Q: A pair of tryptophans marks a mostly strand-built site on ArdA, an antirestriction protein from Tsukamurella spumae. The target sequence, possibly a single domain, is: MSAAEAARQHNEANALSSTDPAYLVPPIVVVDRRIDDRPQVWIGCLECYNAGDLVGHWYPAADAAGVTTDALHGRPVAPETHEELWVMDSERIPVRYEMSPATATAWAEVLDGVPEHQRPAFDAWILDRDWHTDPDPELVTEFDEKYAGEWDSFEDFAREWIASTGLLDGVPEELSRYFDHRAYARDLEHNYDVIRCPGGVYVFHQ

The starting minibinder is: DLDLEVELDERSFEDGRLYADVRFFDDDRDLANIDLSVPVPFDGGPYAFRRITVRVDRDGEEEEYRVLVLLRLARR

Co-folded model of the target and the binder:
Amino acid sequence: MSAAEAARQHNEANALSSTDPAYLVPPIVVVDRRIDDRPQVWIGCLECYNAGDLVGHWYPAADAAGVTTDALHGRPVAPETHEELWVMDSERIPVRYEMSPATATAWAEVLDGVPEHQRPAFDAWILDRDWHTDPDPELVTEFDEKYAGEWDSFEDFAREWIASTGLLDGVPEELSRYFDHRAYARDLEHNYDVIRCPGGVYVFHQ
Amino acid sequence: DLDLEVELDERSFEDGRLYADVRFFDDDRDLANIDLSVPVPFDGGPYAFRRITVRVDRDGEEEEYRVLVLLRLARR
């Protein structure tokens, strides 16, 4: 049972209607100091969450697989209780699904293989694919094979593609100056995945 | 390290929505505020999860804290 499914079941069992009078009881608050910019995950105890308690902390994703129930609770707990630990929130991990602590560490390993300057493009690429399983260990290799850079626009990419492939080599200037670059770029774009970004577009081979 | 104090001020409950203010303090210093206007039930239940970031400047060094809040409703 996923953390989301368990939360829905608890909420349904305790549901309030839109017309029921309600009040806010004192909230439960967890404070964690952020120490670095590595990928981070919030790991919570599913049993505590279902009981209406918030037991959990932020960890570097690289360390998530090593988190134990005793460490999470700050005390020994019975092994048959509180065993389900789940990642319920994340930062700098480019997926939108709830995951196990082990899966979070697997993502940290993949992300460690991406040069920092390419992380925005890698993250956009993963998010565009709406990834929702464990990471493929070959993702970084696939990214390297498919990534064609950041460009102001796809037409700018197409102009460079034309130049590098020599498409217009040997065409007299008298003719080549009438080449319809926009039309060519529209056709070329069918062979690429193009993702918008603040600086223009990220371009990927299909 | 951060001795965070929390104050809840429930303002009203109208037309299926709860309006409240949750304020966060350190040594009487206002650090953050959550203005709530939430449907009841919270997207299907009496619990909702909120995250805020609190930045504190200590001797020229900025420290950043993540504050996770479990909001809980009860029937009157």
């Amino acid at each position: 049972m996923s953390a989301a499914e368990a939360a829905r079941q608890h909420n349904e069992a305790n549901a309030l209607s839109s017309t029921d009078p309600a009040y806010l009881v004192p909230p439960i608050v967890v404070v964690d100091r952020r120490i670095d910019d590595r990928p981070q995950v919030w790991i919570g105890c599913l049993e505590c969450y279902n009981a209406g308690d918030l037991v959990g902390h932020w960890y570097p994703a690289a360390d998530a697989a090593g988190v134990t129930t005793d460490a999470l609770h700050g005390r020994p707990v019975a092994p048959e209780t509180h065993e389900e630990l789940w990642v319920m929130d994340s930062e700098r991990i480019p997926v939108r699904y709830e995951m196990s602590p082990a899966t979070a560490t697997a993502w940290a390993e993949v992300l460690d293989g991406v040069p920092e300057h390419q992380r925005p493009a890698f993250d956009a690429w993963i998010l565009d694919r709406d990834w929702h399983t464990d990471p493929d260990p070959e993702l970084v290799t696939e990214f390297d094979e498919k990534y064609a850079g950041e460009w102001d626009s796809f037409e700018d990419f197409a102009r460079e593609w034309i130049a590098s492939t020599g498409l217009l080599d040997g065409v007299p200037e008298e003719l080549s100056r009438y080449f319809d670059h926009r039309a060519y770029a529209r056709d070329l774009e069918h062979n690429y995945d193009v993702i918008r970004c603040p600086g223009g577009v990220y371009v990927f081979h299909q | 390290d951060l001795d965070l104090e929390v104050e809840l001020d429930e303002r009203s409950f109208e037309d299926g929505r709860l309006y409240a203010d949750v304020r966060f303090f350190d040594d009487d210093r206002d650090l953050a505020n959550i203005d709530l206007s939430v449907p009841v039930p919270f997207d299907g239940g009496p619990y909702a999860f909120r995250r805020i970031t609190v930045r504190v400047d200590r001797d020229g060094e900025e420290e950043e804290y993540r504050v996770l809040v479990l909001l809980r409703l009860a029937r009157r």

How do they meet?

A: The binder's last strand pairs, backbone to backbone, with the target between Tyr23 and Arg34. Every structure and binding effect here is computed, not measured. The baseline is the best design so far, initially the starting one. Mutations are in the binder; the residues they touch are the target's.

Q: Binder Leu36 grazes Leu24, and Val67 rests on Val31. Does binding get worse or better with p.Leu36Arg + p.Val67Lys?

A: Much worse, by prediction. No reliable pose emerges. Either new charge may suit these nonpolar surroundings poorly.

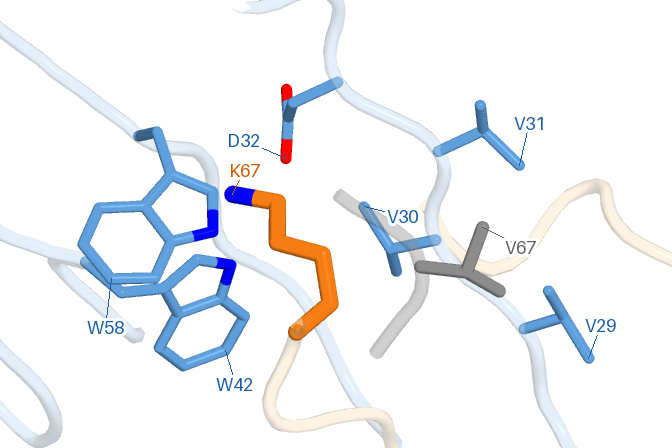
p.Val67Lys overlaid on the earlier pose near Val31, with the old side chain gray, the new orange and target residues blue. Throughout, dashed lines are the polar contacts of just the one model drawn; the discussion ignores those that don't recur across predictions.

Q: Binder Val69 contacts Pro27 and Val29. How would affinity compare with p.Val69His?

A: Predicted affinity is far lower, and the placement becomes uncertain. A bulkier, polar ring probably fits this hydrophobic patch badly.

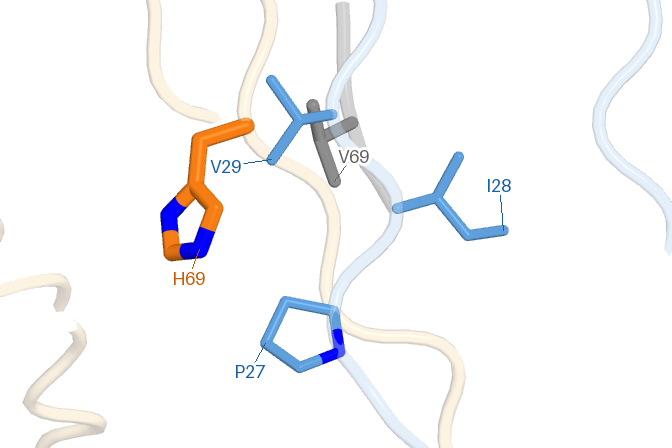
p.Val69His beside Pro27, Ile28 and Val29.

Q: Binder Glu10 touches Tyr23, Phe24 touches Val29, and Ala74 pairs with Tyr23's backbone. Does p.Glu10Tyr + p.Phe24Ala + p.Ala74Pro hold on more tightly?

A: No, its modelled grip loosens greatly, leaving no convincing pose. Proline lacks the amide hydrogen used in strand pairing, though the other mutations may contribute.

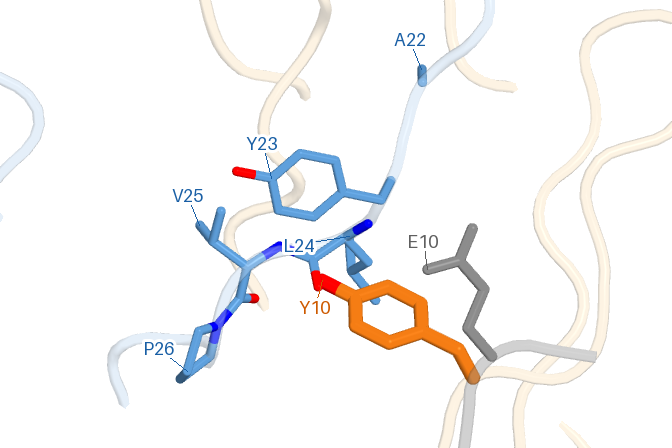
p.Glu10Tyr overlaid on the earlier pose near Tyr23.

Q: Binder Tyr65 covers Val31 through Arg33; Leu70 meets Ile28, Asp53 and Leu54; Leu73 meets Leu16 and Leu24. True or false: p.Tyr65Ser + p.Leu70Glu + p.Leu73Asn favors binding.

A: False; it is predicted to disfavor binding strongly. No dependable pose remains. Lost hydrophobic surface could be responsible, as could an acid near the target's Asp53.

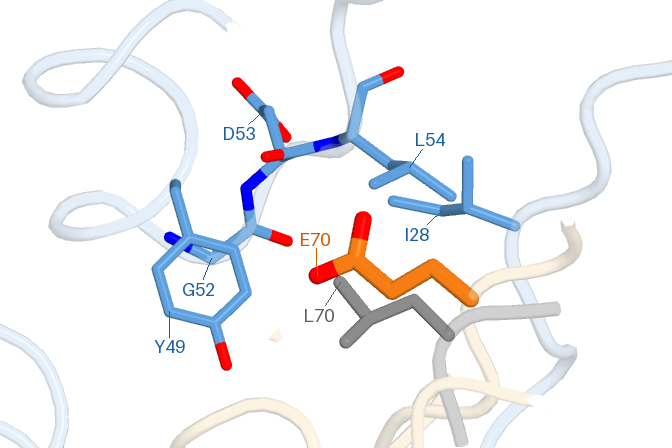
p.Leu70Glu overlaid on the earlier pose near Ile28, Asp53 and Leu54.

Q: Binder Ala74 lies against Tyr23, while Arg75 hydrogen-bonds to Ala15's backbone, touches Leu16 and salt-bridges Asp20. Worse or better with p.Ala74Trp + p.Arg75Leu?

A: Worse, the prediction says, with no clear pose. Leucine cannot form that salt bridge, and tryptophan may crowd the strand.

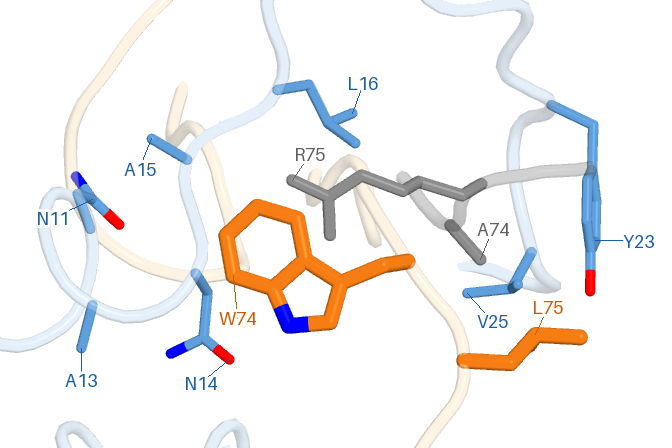
p.Ala74Trp + p.Arg75Leu overlaid on the earlier pose near Ala15, Leu16 and Tyr23.

Q: Binder Arg66 contacts Arg34 and Trp58 and salt-bridges Glu91; Arg76 touches Pro21 and Tyr23. Where would p.Arg66His + p.Arg76Leu put affinity?

A: Below the baseline's, as computed, and the pose is unresolved. Histidine may be too short to reach the target's Glu91, but neither mutation is isolated.

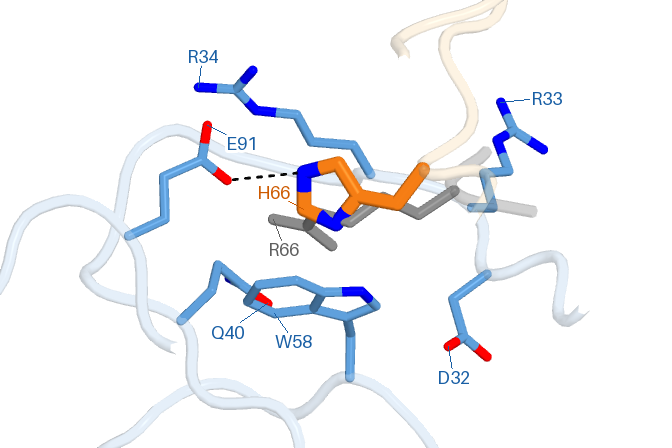
p.Arg66His near Arg34, Trp58 and Glu91.

Q: Binder Leu68 pairs with Val30's backbone and leans on Trp42. Does p.Leu68Thr grip more tightly?

A: Yes, in the model. Threonine keeps both contacts, hydrogen-bonds to Trp42 and touches Leu54. Its hydroxyl and its preference for strands plausibly both help. This becomes the baseline.

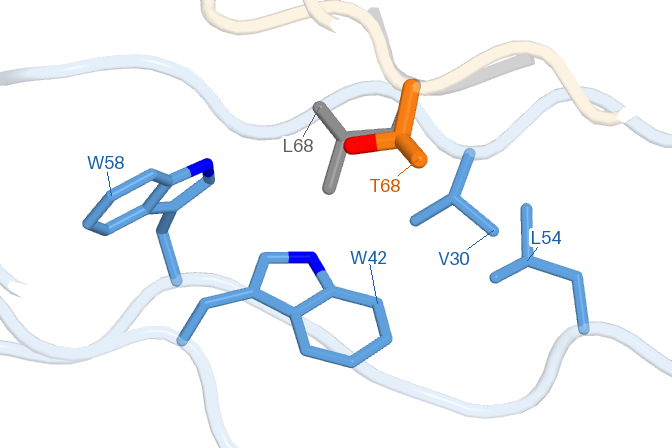
p.Leu68Thr among Val30, Trp42, Leu54 and Trp58.

Q: Binder Tyr47 contacts His10, Asn11 and Gly52; Arg66 bridges to Glu91 but sits near positive Arg34; Arg76 touches Tyr23. True or false: p.Tyr47His + p.Arg66Tyr + p.Arg76Val favors binding.

A: True, as predicted. His47 hydrogen-bonds to the backbone of target Tyr49. Tyr66 hydrogen-bonds to Arg34 and Glu91 and lies against Gln40 and Trp58. Val76 extends the backbone pairing to Pro21. Binder Arg51 also bridges to Glu91, and Thr68 bonds to Trp58. Relieving charge repulsion may help, though this design cannot apportion credit. All three carry forward.

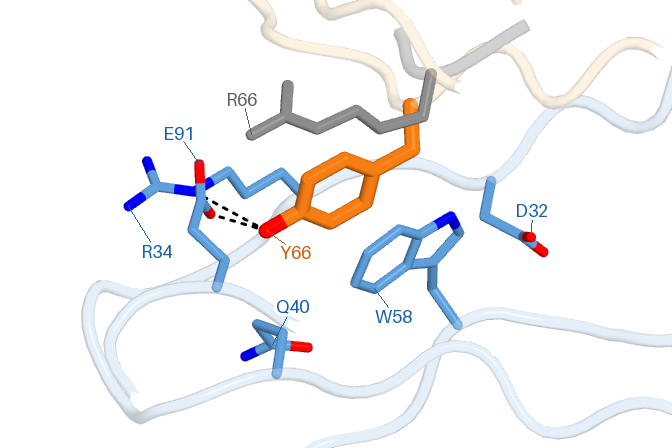
p.Arg66Tyr among Arg34, Gln40, Trp58 and Glu91.

Q: Binder Gly45 has no steady contact, and Leu73 sits on Leu24. Is binding worse or better with p.Gly45Ser + p.Leu73Arg?

A: Predicted to be worse. Ser45 stays unengaged, Arg73 only brushes Val25, and the binder moves. Arginine may fit awkwardly, or the loop may need glycine's flexibility.

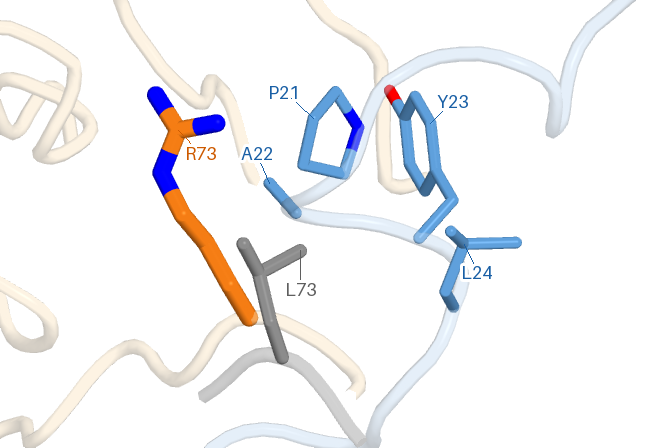
p.Leu73Arg near Ala22, Tyr23 and Leu24.

Q: Binder Phe13 touches Asn14, and Leu73 still sits on Leu24. Imagine p.Phe13Tyr + p.Leu73Lys: how does affinity compare?

A: Computed affinity is higher. Tyr13 has no lasting contact, Lys73 rests on Ala22, and binder Leu18 and Val76 gain Tyr23 and Ala22, respectively. Other contacts disappear, so the reason is unclear. Both mutations join the baseline.

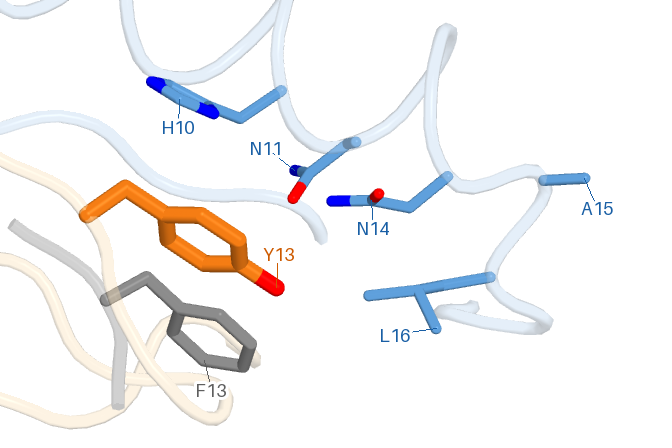
p.Phe13Tyr near Asn14, Ala15 and Leu16.

Q: Binder Tyr66 hydrogen-bonds to Arg34 and Glu91 and contacts Gln40 and Trp58. Does the reversion p.Tyr66Arg hold on more tightly?

A: No, the predicted grip is far looser. Arginine regains its salt bridge with Glu91 but again faces Arg34's positive charge. The pose changes, and binder Arg51 loses its own bridge to Glu91. This single mutation suggests that a neutral ring able to bond to both charges suits the spot better.

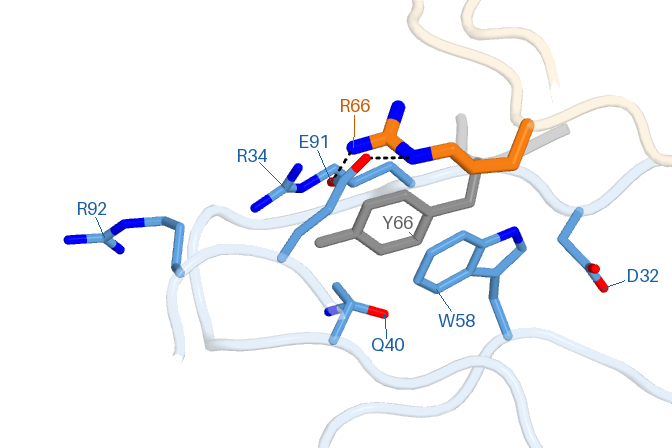
p.Tyr66Arg among Arg34, Trp58 and Glu91.

Q: Binder Leu2 touches Val31, Gly45 is unengaged, and Tyr66 links Arg34 and Glu91. True or false: p.Leu2Phe + p.Gly45Ser + p.Tyr66Arg favors binding.

A: False; binding is expected to suffer greatly. Neither Phe2 nor Ser45 makes steady contact, and the binder shifts. Arg66, again near target Arg34, could account for the loss alone.

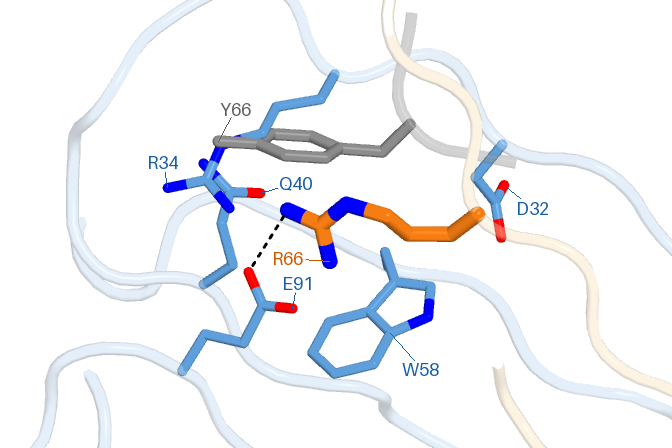
p.Tyr66Arg near Arg34 and Glu91, with the old binder overlaid on the new pose.

Q: Binder Val38 just brushes Leu24. Does p.Val38Ile make binding worse or better?

A: Worse, according to the model, although isoleucine makes fuller contact with Leu24. The contacts do not explain the loss.

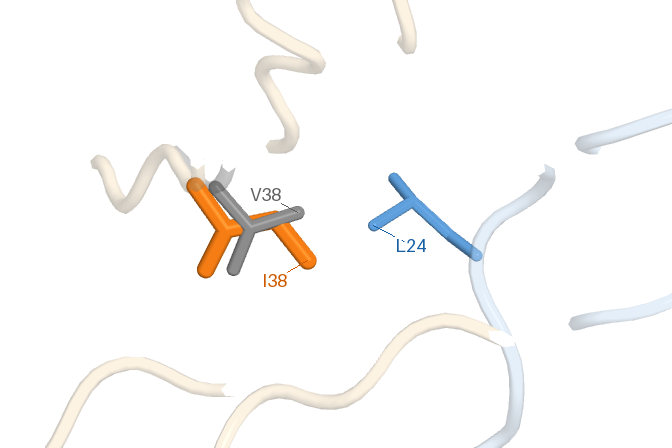
p.Val38Ile beside Leu24, with the old binder overlaid on the new pose.

Q: Binder Tyr65 lies on Val31 and Arg33. What would affinity be with p.Tyr65Phe?

A: Far below the baseline's, by prediction. Phenylalanine keeps both contacts, yet the pose moves, and binder Leu18, Leu70 and Leu71 lose Tyr23, Tyr49 and Leu24, respectively. The hydroxyl appears to matter, although no hydrogen bond to the target explains why.

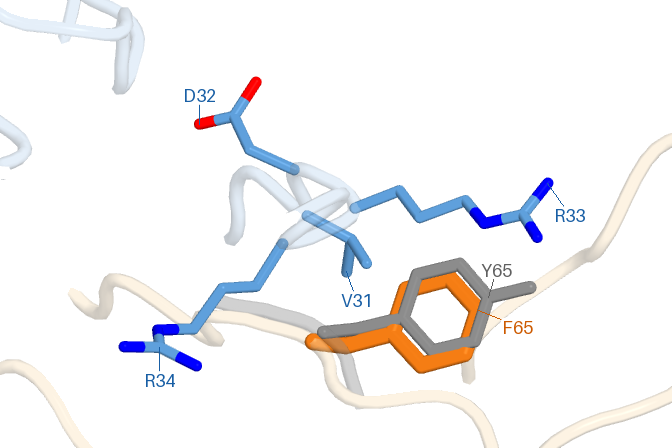
p.Tyr65Phe beside Val31 and Arg33.

Q: Binder Tyr66 bonds to Arg34 and Glu91, and Val69 rests on Val29. Does p.Tyr66Arg + p.Val69His tighten the hold?

A: No, the computed hold weakens sharply. In a shifted pose, Arg66 neighbors Arg34, and His69 merely grazes Ile28 and Val29. Each mutation was unfavorable alone, so both may contribute.

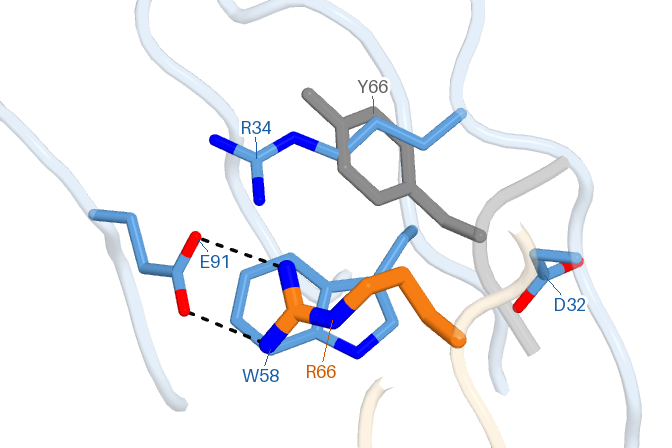
p.Tyr66Arg near Arg34 and Trp58, with the old binder overlaid on the new pose.

Q: Binder Lys73 touches Ala22, while Tyr66 spans Arg34 and Glu91. True or false: p.Tyr66Arg + p.Lys73Arg favors binding.

A: False; the prediction is much poorer. The binder moves, Arg73 skims Tyr23 through Val25, and Arg66 meets Arg34's like charge. The reversion probably suffices, leaving Arg73's share unknown.

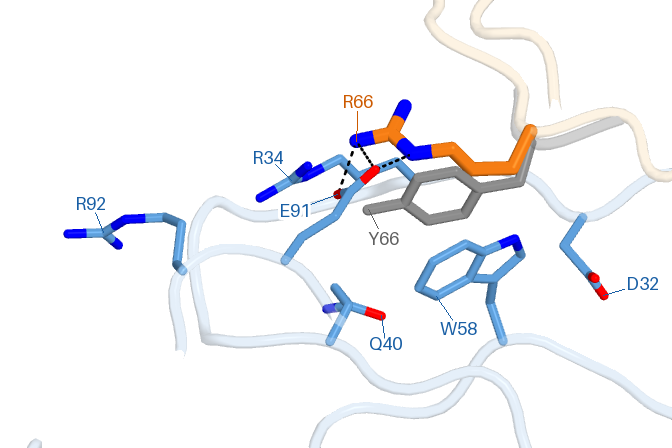
p.Tyr66Arg near Arg34, Gln40 and Glu91.

Q: Binder Phe24 grazes Val29, and Leu70 nestles against Tyr49, Gly52, Asp53 and Leu54. Worse or better with p.Phe24Gln + p.Leu70Ile?

A: Much worse, as modelled. Gln24 makes no steady contact, and Ile70 gains Ile28 but loses Gly52 and Asp53 as the pose shifts. Isoleucine's branching may fit poorly, or losing phenylalanine may disturb the binder's fold.

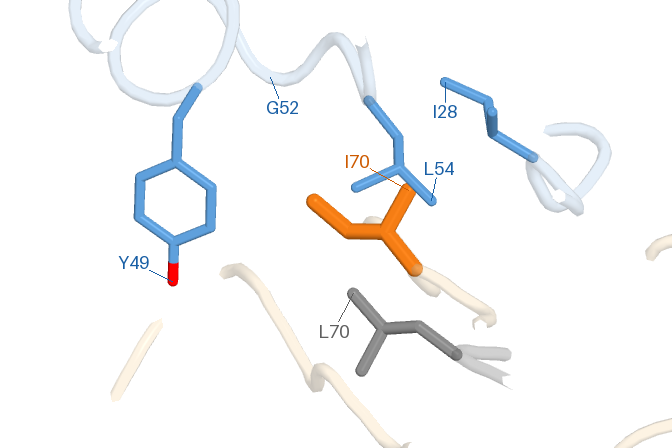
p.Leu70Ile near Ile28, Tyr49 and Leu54, with the old binder overlaid on the new pose.

Q: Which design is best overall?

A: The one carrying p.Phe13Tyr + p.Tyr47His + p.Arg66Tyr + p.Leu68Thr + p.Leu73Lys + p.Arg76Val. It is predicted to bind far better than the start, with a confidently modelled interface.

Its sequence is: DLDLEVELDERSYEDGRLYADVRFFDDDRDLANIDLSVPVPFDGGPHAFRRITVRVDRDGEEEEYYVTVLLRKARV

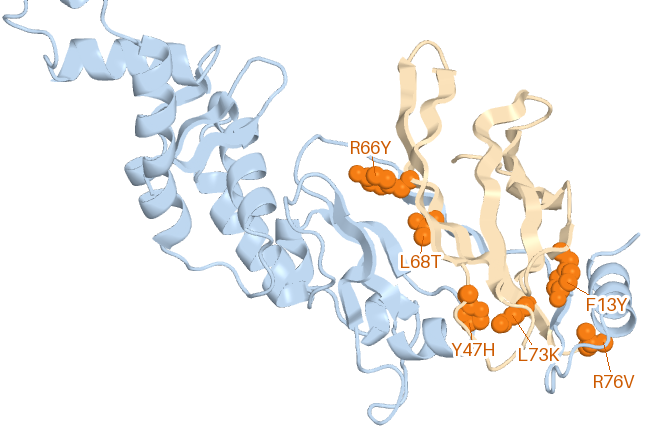
The final complex, with the target pale blue, the binder pale orange and side chains differing from the start as orange spheres.

Q: What does this target want from a binder?

A: The predictions favor a long strand, binder positions 64 to 76, paired with the target's backbone from Arg34 to Pro21. Single mutations support tyrosine at 66 between Arg34 and Glu91, a small hydroxyl-bearing threonine at 68 beside the tryptophans, compact hydrophobic valine at 69 against Val29, and tyrosine at 65.

With less direct evidence, they favor leucine at 70 against Leu54, and complementary charges: binder Arg51 with Asp89 and Glu91, Glu63 with Arg33, Glu64 with Arg34, and Arg75 with Asp20. His47, Tyr13, Lys73 and Val76 improved predictions only in combinations.

They disfavor arginine at 66, histidine at 69, phenylalanine at 65 and isoleucine at 38. Proline in the pairing strand and charges at binder positions 67 and 70 also look risky, though each appeared only alongside other mutations.